The target was a bacterial VWFD domain-containing protein.

Target sequence: MCNPTPGTETASTGGATIPFFNAECPGELFVHADEGGPVYLNGEEAEFTSFSETYFEAQGGDVTVSVTNMPDGTLDVSYTGPGRANGVCQLQ

Starting nanobody, numbered sequentially along the chain: QVQLQESGGGLEQPGGSLRLSCATSGVISDFNNIGWYRQAPGKQRELVATFRRDRPTKYADFVEGRFTISRDNAKNTVYLQMNGLRPEDTAVYYCHAVRWDDDRRNFDFYWGQGTQVTVSS

The predicted pose of the binder on its target:
């Protein structure tokens, strides 16, 4: 995974901030995001990284949640866990 | 606030059985997840078994058919029947629940105090 800049990337165009959402992911993982952050994994604040205007990651322990703000305005939220576990999260 | 209270832990011999109970002050059908985790000394807390709303019940691979989760909705109680106990099952067993809160638009997470299960070799 390429990370061009550590920390939060500032975007000046639409879709620059992670939206508010809640999702249920594989691995009994419950995700809550406040608009613009923070992101919580099972109630614990995760390390949040903005890679672009439309792609964000939240990390906690051995778990990564990937959030893509799709061109049509919908969110694609996915999970990557230990042992190459992965799957699509369902928005609440 | 939901409260979870475990009971039924104790000392057993290998091959023995125990039944754990988790009494909840909430309505069981309201939980997204309700079930059991365990933590052995020096290890991370791990799932044992959980009911999941609108999805099949989940058991950890190490259970290998030895444990059965069940519930009594009228008593707001979840059970873990543990058969074929092994020394590696020695741990504190925790009741855990997750519930969606419509007013706050967020998940609530609940843990019991834990009950000790010890299986002596």
């Amino acid at each position: 995974m390429c990370n061009p800049t550590p920390g939060t990337e500032t975007a000046s165009t639409g879709g620059a901030t992670i939206p508010f959402f809640n999702a249920e992911c594989p691995g009994e993982l419950f995700v809550h995001a406040d608009e613009g952050g923070p992101v919580y994994l099972n109630g614990e604040e995760a390390e949040f990284t903005s890679f672009s205007e439309t792609y964000f990651e939240a990390q906690g322990g051995d778990v990564t949640v990937s959030v893509t703000n799709m061109p049509d305005g919908t969110l694609d939220v996915s999970y990557t866990g230990p042992g190459r576990a992965n799957g699509v999260c369902q928005l609440q | 606030q939901v409260q979870l209270q475990e009971s039924g832990g104790g000392l057993e011999q290998p091959g023995g059985s125990l039944r754990l109970s988790c009494a909840t002050s909430g309505v069981i059908s309201d939980f997204n997840n309700i079930g059991w985790y365990r933590q052995a000394p020096g290890k991370q807390r791990e799932l044992v078994a959980t009911f999941r709303r609108d999805r099949p019940t989940k058991y950890a691979d190490f259970v290998e058919g030895r444990f059965t989760i069940s519930r009594d909705n009228a008593k707001n109680t979840v059970y873990l029947q543990m058969n074929g106990l092994r020394p590696e099952d020695t741990a504190v067993y925790y009741c855990h629940a997750v519930r969606w809160d419509d007013d706050r638009r967020n998940f609530d997470f609940y843990w019991g105090q834990g009950t000790q299960v010890t299986v002596s070799s």

All structures and outcomes described here were computed, and none was verified by measurement.

## Step 1: N106L

The CDR3 mutation N106L greatly decreased predicted affinity relative to the starting design, the first reference. Binder Asn106 had rested against target His32 and hydrogen-bonded to it. Leucine found no lasting partner, and the nanobody adopted a different pose, suggesting that a purely hydrocarbon side chain suited this site poorly.

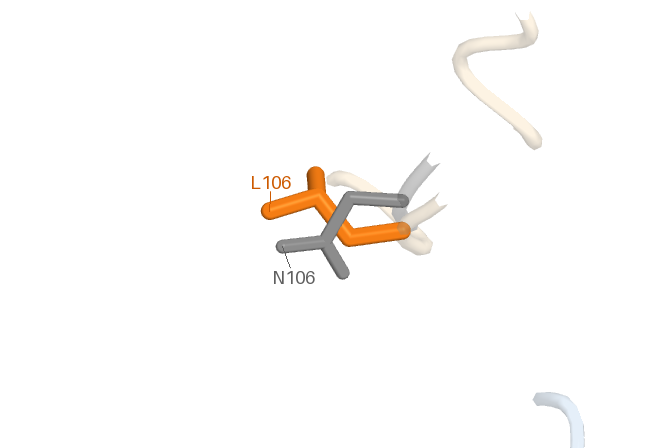
N106L, with the old binder laid onto the new pose; old side chains are gray, new ones orange and target residues blue, though none is near enough to appear here. Only one of the repeated predictions is pictured each time, with dashes for its possible hydrogen bonds; a bond that most other predictions lack is treated as absent in the text.

## Step 2: F109Y

Predicted affinity fell sharply with F109Y, also in CDR3. Binder Phe109 had packed against target Phe30, on a strand, and the loop residues Asn42 and Gly43. Tyrosine added only a hydroxyl, yet the variant could not be placed reliably. The site may have lacked room, or a partner, for a polar group at the ring's tip.

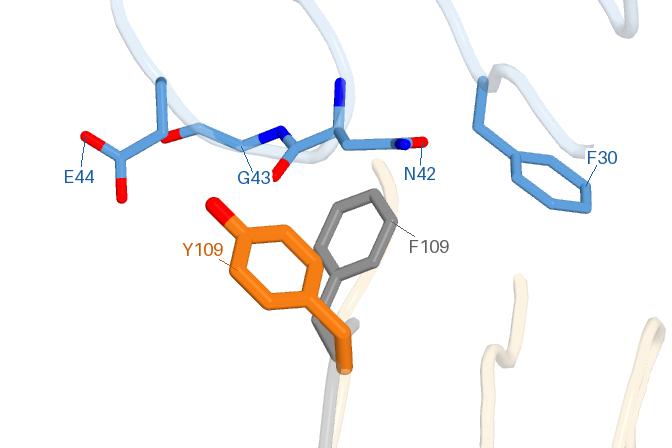
F109Y laid onto the reference pose, with target Phe30, Asn42, Gly43 and Glu44.

## Step 3: N106Q and F109Y

Combining N106Q with F109Y caused a large decrease in predicted affinity. In an altered pose, binder Gln106 held no steady contact, while Tyr109 left target Phe30, Asn42 and Gly43 for Phe20 and His32. Since F109Y was damaging alone, the glutamine's own effect remained unclear.

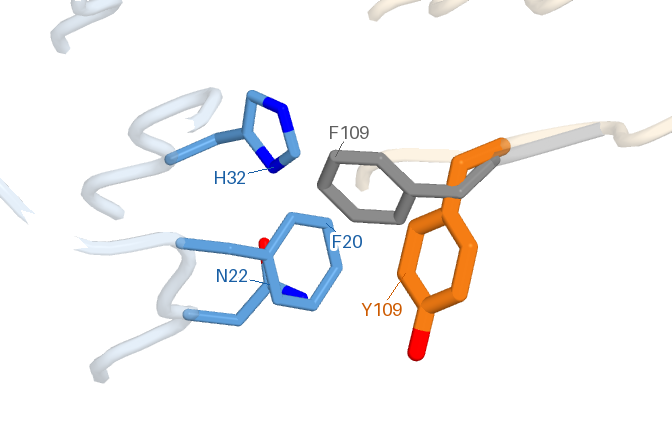
F109Y near target Phe20, Asn22 and His32, with the old binder laid onto the new pose.

## Step 4: F109M

With F109M, predicted affinity dropped steeply. Methionine still touched target Asn42 but no longer Phe30 or Gly43, so a flexible hydrophobic chain apparently could not replace the flat ring. The pose shifted, bringing binder Phe107 against target His32. It also cost the binder the Arg52 salt bridge to target Glu28, the Trp100 contact with Gln92 and the Arg105 backbone hydrogen bond to Asn22.

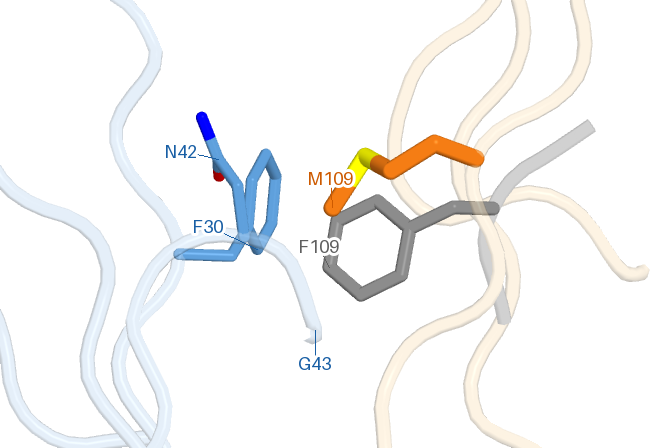
F109M beside target Phe30, Asn42 and Gly43.

## Step 5: F109E

F109E decreased predicted affinity by a wide margin, and no dependable pose emerged. Glutamate removed the ring that had met target Phe30 and introduced a charge that would probably be costly to bury there.

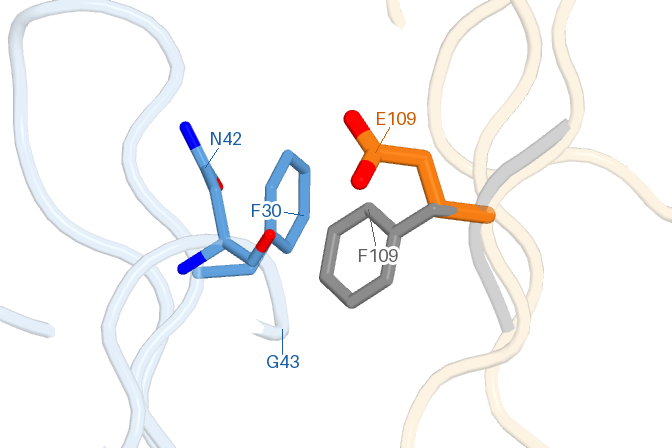
F109E superimposed on the reference pose, with target Phe30, Asn42 and Gly43.

## Step 6: V98I and F109S

A large loss of predicted affinity followed the CDR3 pair V98I and F109S. Binder Val98 and Phe109 had both leaned on target Phe30, whereas the variant had no well-defined placement. Serine plausibly left a gap and isoleucine may have crowded its surroundings, but their effects were not separated.

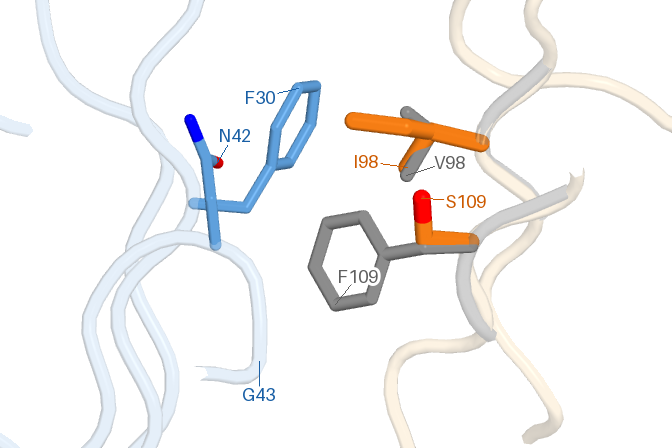
V98I and F109S laid onto the reference pose, with target Phe30, Asn42 and Gly43.

## Step 7: R55S and F109Y

R55S in CDR2, together with F109Y, strongly decreased predicted affinity. Serine could not reproduce the salt bridge from binder Arg55 to target Glu24, and the pose became uncertain. Tyrosine alone had already unsettled the complex, so this step revealed little about the bridge's value.

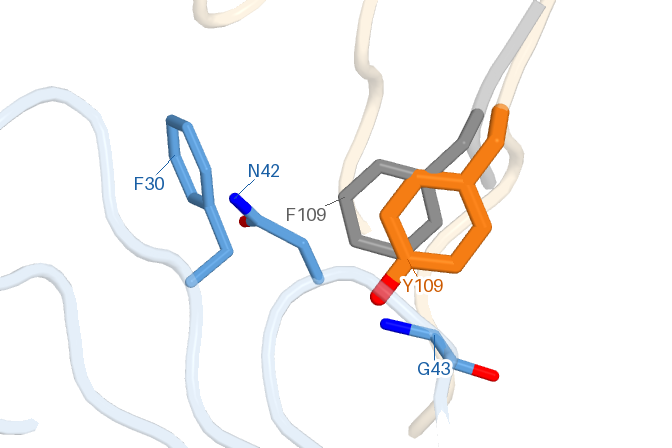
F109Y in the double mutant, laid onto the reference pose beside target Phe30, Asn42 and Gly43.

## Step 8: N32K and V98Y

When N32K in CDR1 accompanied V98Y, predicted affinity was far lower. Binder Asn32 and Val98 had both contacted target Phe30, and no convincing pose survived their replacement. One possible cause was that tyrosine was too bulky for the space valine had occupied.

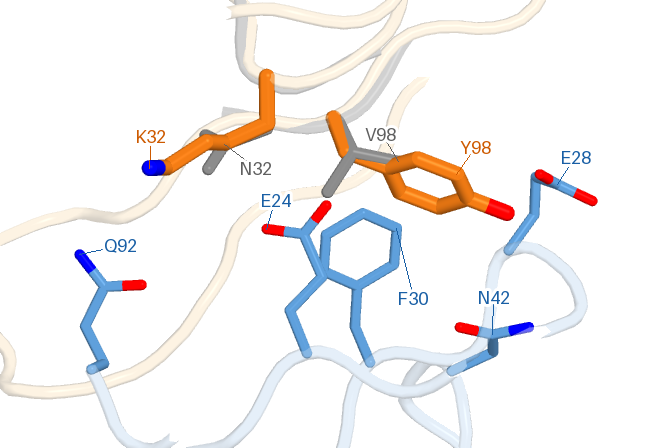
N32K and V98Y overlaid on the reference pose, with target Glu24, Glu28, Phe30, Asn42 and Gln92.

## Step 9: N32K and R105Y

When N32K accompanied the CDR3 mutation R105Y, predicted affinity increased. Binder Lys32 kept the contact with target Phe30 and added a salt bridge to Glu24, as befits a long hydrocarbon stem ending in a positive charge. Binder Tyr105 gave up arginine's contact with target Phe20 but retained the backbone hydrogen bond to Asn22.

The new bridge was a plausible source of the gain, although neither mutation was tested alone. The result also pointed to V98Y as the likelier problem in step 8. This double mutant became the reference.

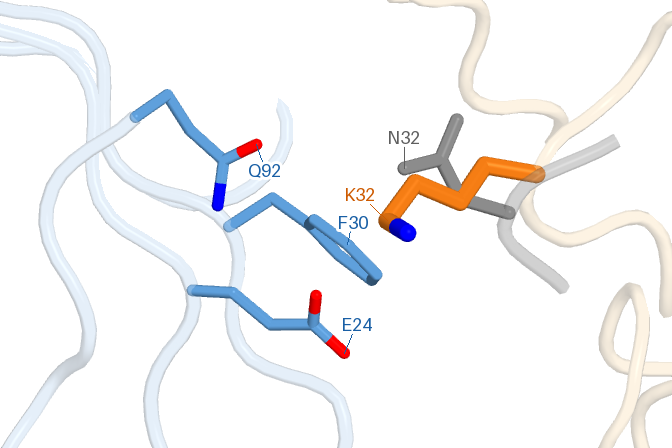
N32K beside target Glu24, Phe30 and Gln92.

## Step 10: N106Q and F107N

The adjacent CDR3 mutations N106Q and F107N left predicted affinity far below that of the new reference. There, binder Asn106 had touched target Phe20 and hydrogen-bonded to His32. Binder Phe107 had lain against target Asn22, Ala23, Phe30 and Gln92, with a backbone hydrogen bond to Asn22. Neither replacement kept a stable contact, and the bridge from binder Lys32 to target Glu24 disappeared. Losing the ring's broad surface may have mattered, but either mutation could have contributed.

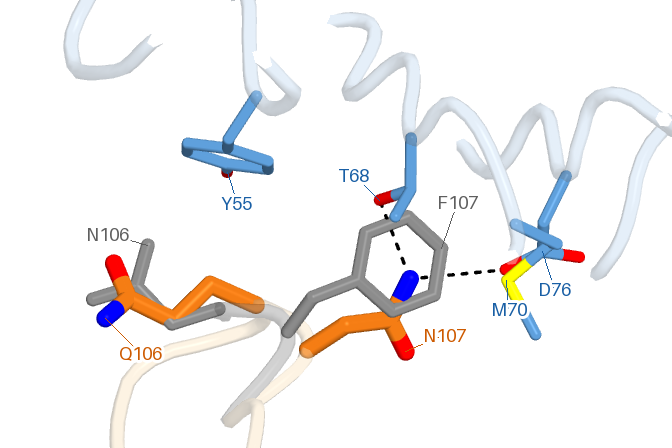
N106Q and F107N near target Tyr55, Thr68, Met70 and Asp76, with the old binder laid onto the new pose.

## Step 11: N106K

Predicted affinity rose with N106K. Binder Lys106 lay against target His32, without asparagine's hydrogen bond or its contact with Phe20, so that bond appeared dispensable. Elsewhere, Gln44 in the binder framework gained a contact with target Asp62.

Unlike the leucine tried in the starting design, lysine could perhaps pack with its stem while leaving a charged tip in water, though the contacts only partly explained the gain. N106K joined N32K and R105Y in the reference.

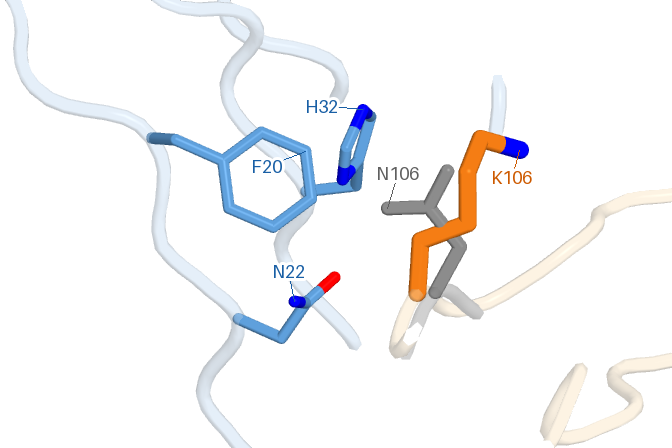
N106K beside target Phe20, Asn22 and His32.

## Step 12: R52E and F109L

R52E in CDR2, paired with F109L, brought a steep decrease in predicted affinity and no reliable pose. Binder Arg52 had packed against target Glu28 and formed a salt bridge with it, so glutamate probably introduced repulsion. Leucine may also have failed to cover the Phe109 site, which by now spanned target Phe30, His32, Asn42 and Gly43. Neither effect was isolated.

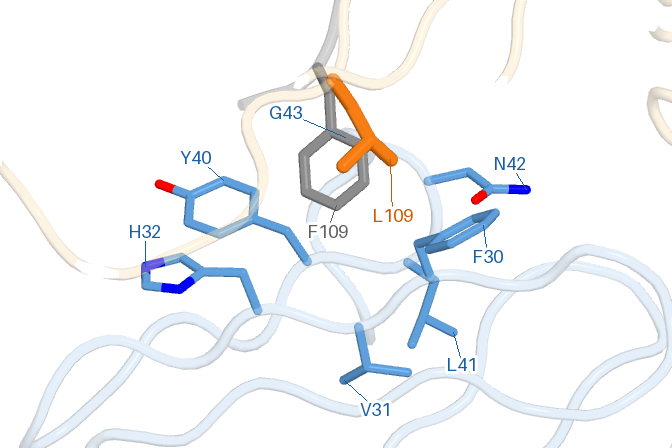
F109L laid onto the reference pose, among target residues including Phe30, His32, Asn42 and Gly43.

## Step 13: Y105H

Y105H left predicted affinity about the same. Binder His105 preserved the backbone hydrogen bond to target Asn22. The binder lost its Gln44 contact with target Asp62 and an Arg55 salt bridge to target Glu28 at no evident cost, suggesting that neither was critical. The reference kept Tyr105.

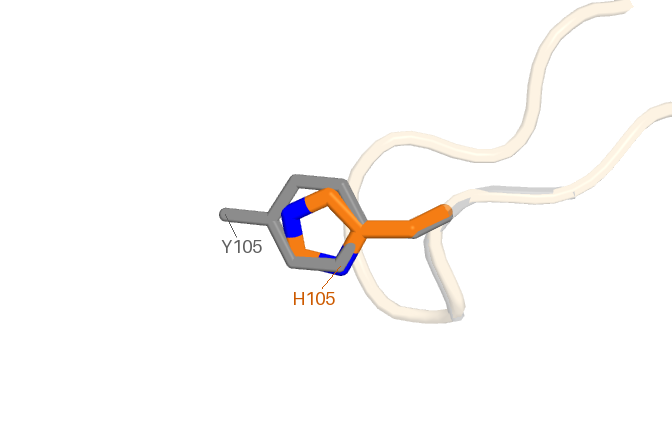
Y105H, with no target residue near enough to be drawn.

## Step 14: F107N and F109W

Together, F107N and F109W greatly reduced predicted affinity. Both binder phenylalanines had pressed on target Phe30, and without them the nanobody had no clear placement. Asparagine may have been too small and polar, tryptophan too large, or both.

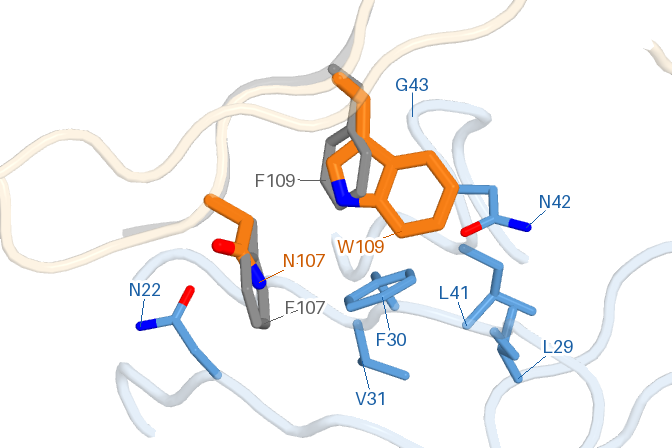
F107N and F109W laid onto the reference pose, with target residues including Asn22, Phe30, Asn42 and Gly43.

## Step 15: Y105M

Predicted affinity was essentially unchanged by Y105M, and the reference stood. Binder Met105 made the same backbone hydrogen bond to target Asn22. The similar results for tyrosine, histidine and methionine fitted a contact that depended little on the side chain.

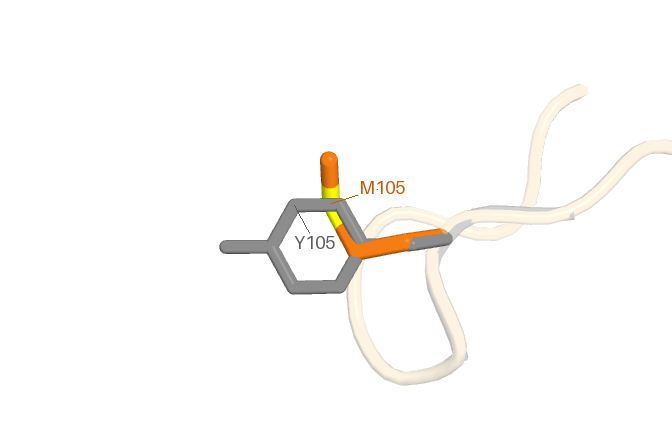
Y105M, with no target residue within drawing range.

## Step 16: F107V

F107V produced a large decrease in predicted affinity, with no trustworthy pose. Valine was hydrophobic but presumably too short to span target Asn22, Ala23, Phe30 and Gln92 as the ring had. This mutation isolated the importance of binder Phe107, which steps 10 and 14 had only suggested.

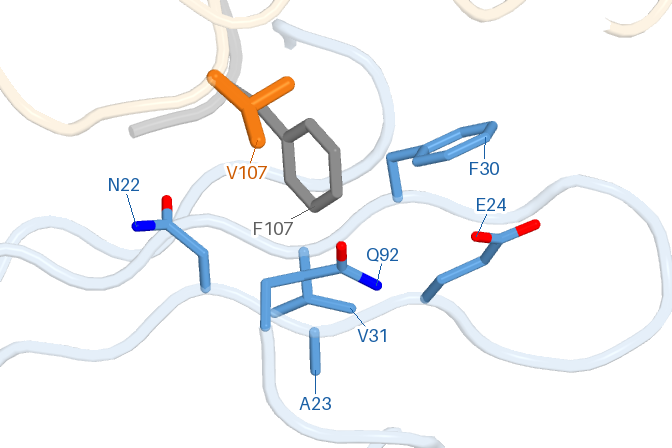
F107V among target residues including Asn22, Ala23, Phe30 and Gln92.

## The resulting design

The best design came from step 11 and carried N32K, R105Y and N106K. Its interface was confidently modelled, and its predicted affinity was far above that of the start.

Final sequence: QVQLQESGGGLEQPGGSLRLSCATSGVISDFKNIGWYRQAPGKQRELVATFRRDRPTKYADFVEGRFTISRDNAKNTVYLQMNGLRPEDTAVYYCHAVRWDDDRYKFDFYWGQGTQVTVSS

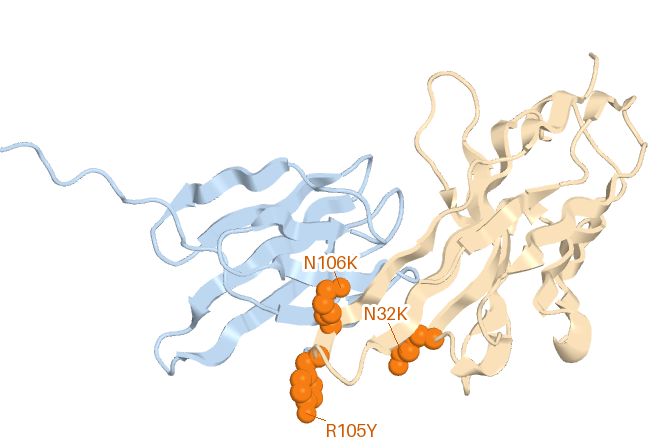
The final complex, with the target pale blue, the binder pale orange and the side chains that differ from the start as orange spheres.

## What the predictions favored

Above all, the predictions favored phenylalanine at binder positions 107 and 109, both against target Phe30, with Val98 alongside. Valine at 107 and tyrosine, methionine or glutamate at 109 were each strongly disfavored, as was every pair of mutations that removed either phenylalanine.

Around this core, the favored design set binder Lys32, Arg52 and Arg55 against target Glu24 and Glu28, although their individual contributions were not established. Binder position 106, beside target His32, did best with lysine, tolerated asparagine and fared badly with leucine. Position 105 accepted varied side chains, all retaining the backbone hydrogen bond to target Asn22. Other modelled contacts went untested, including hydrogen bonds from binder Tyr37, His96 and Trp111 to target Asn42 and a salt bridge from binder Arg45 to target Glu44.

The predictions thus favored keeping the aromatic core intact and placing positive side chains at its edge. More tentatively, since the evidence came from paired mutations, they argued against bulk at binder position 98 and negative charge at 52.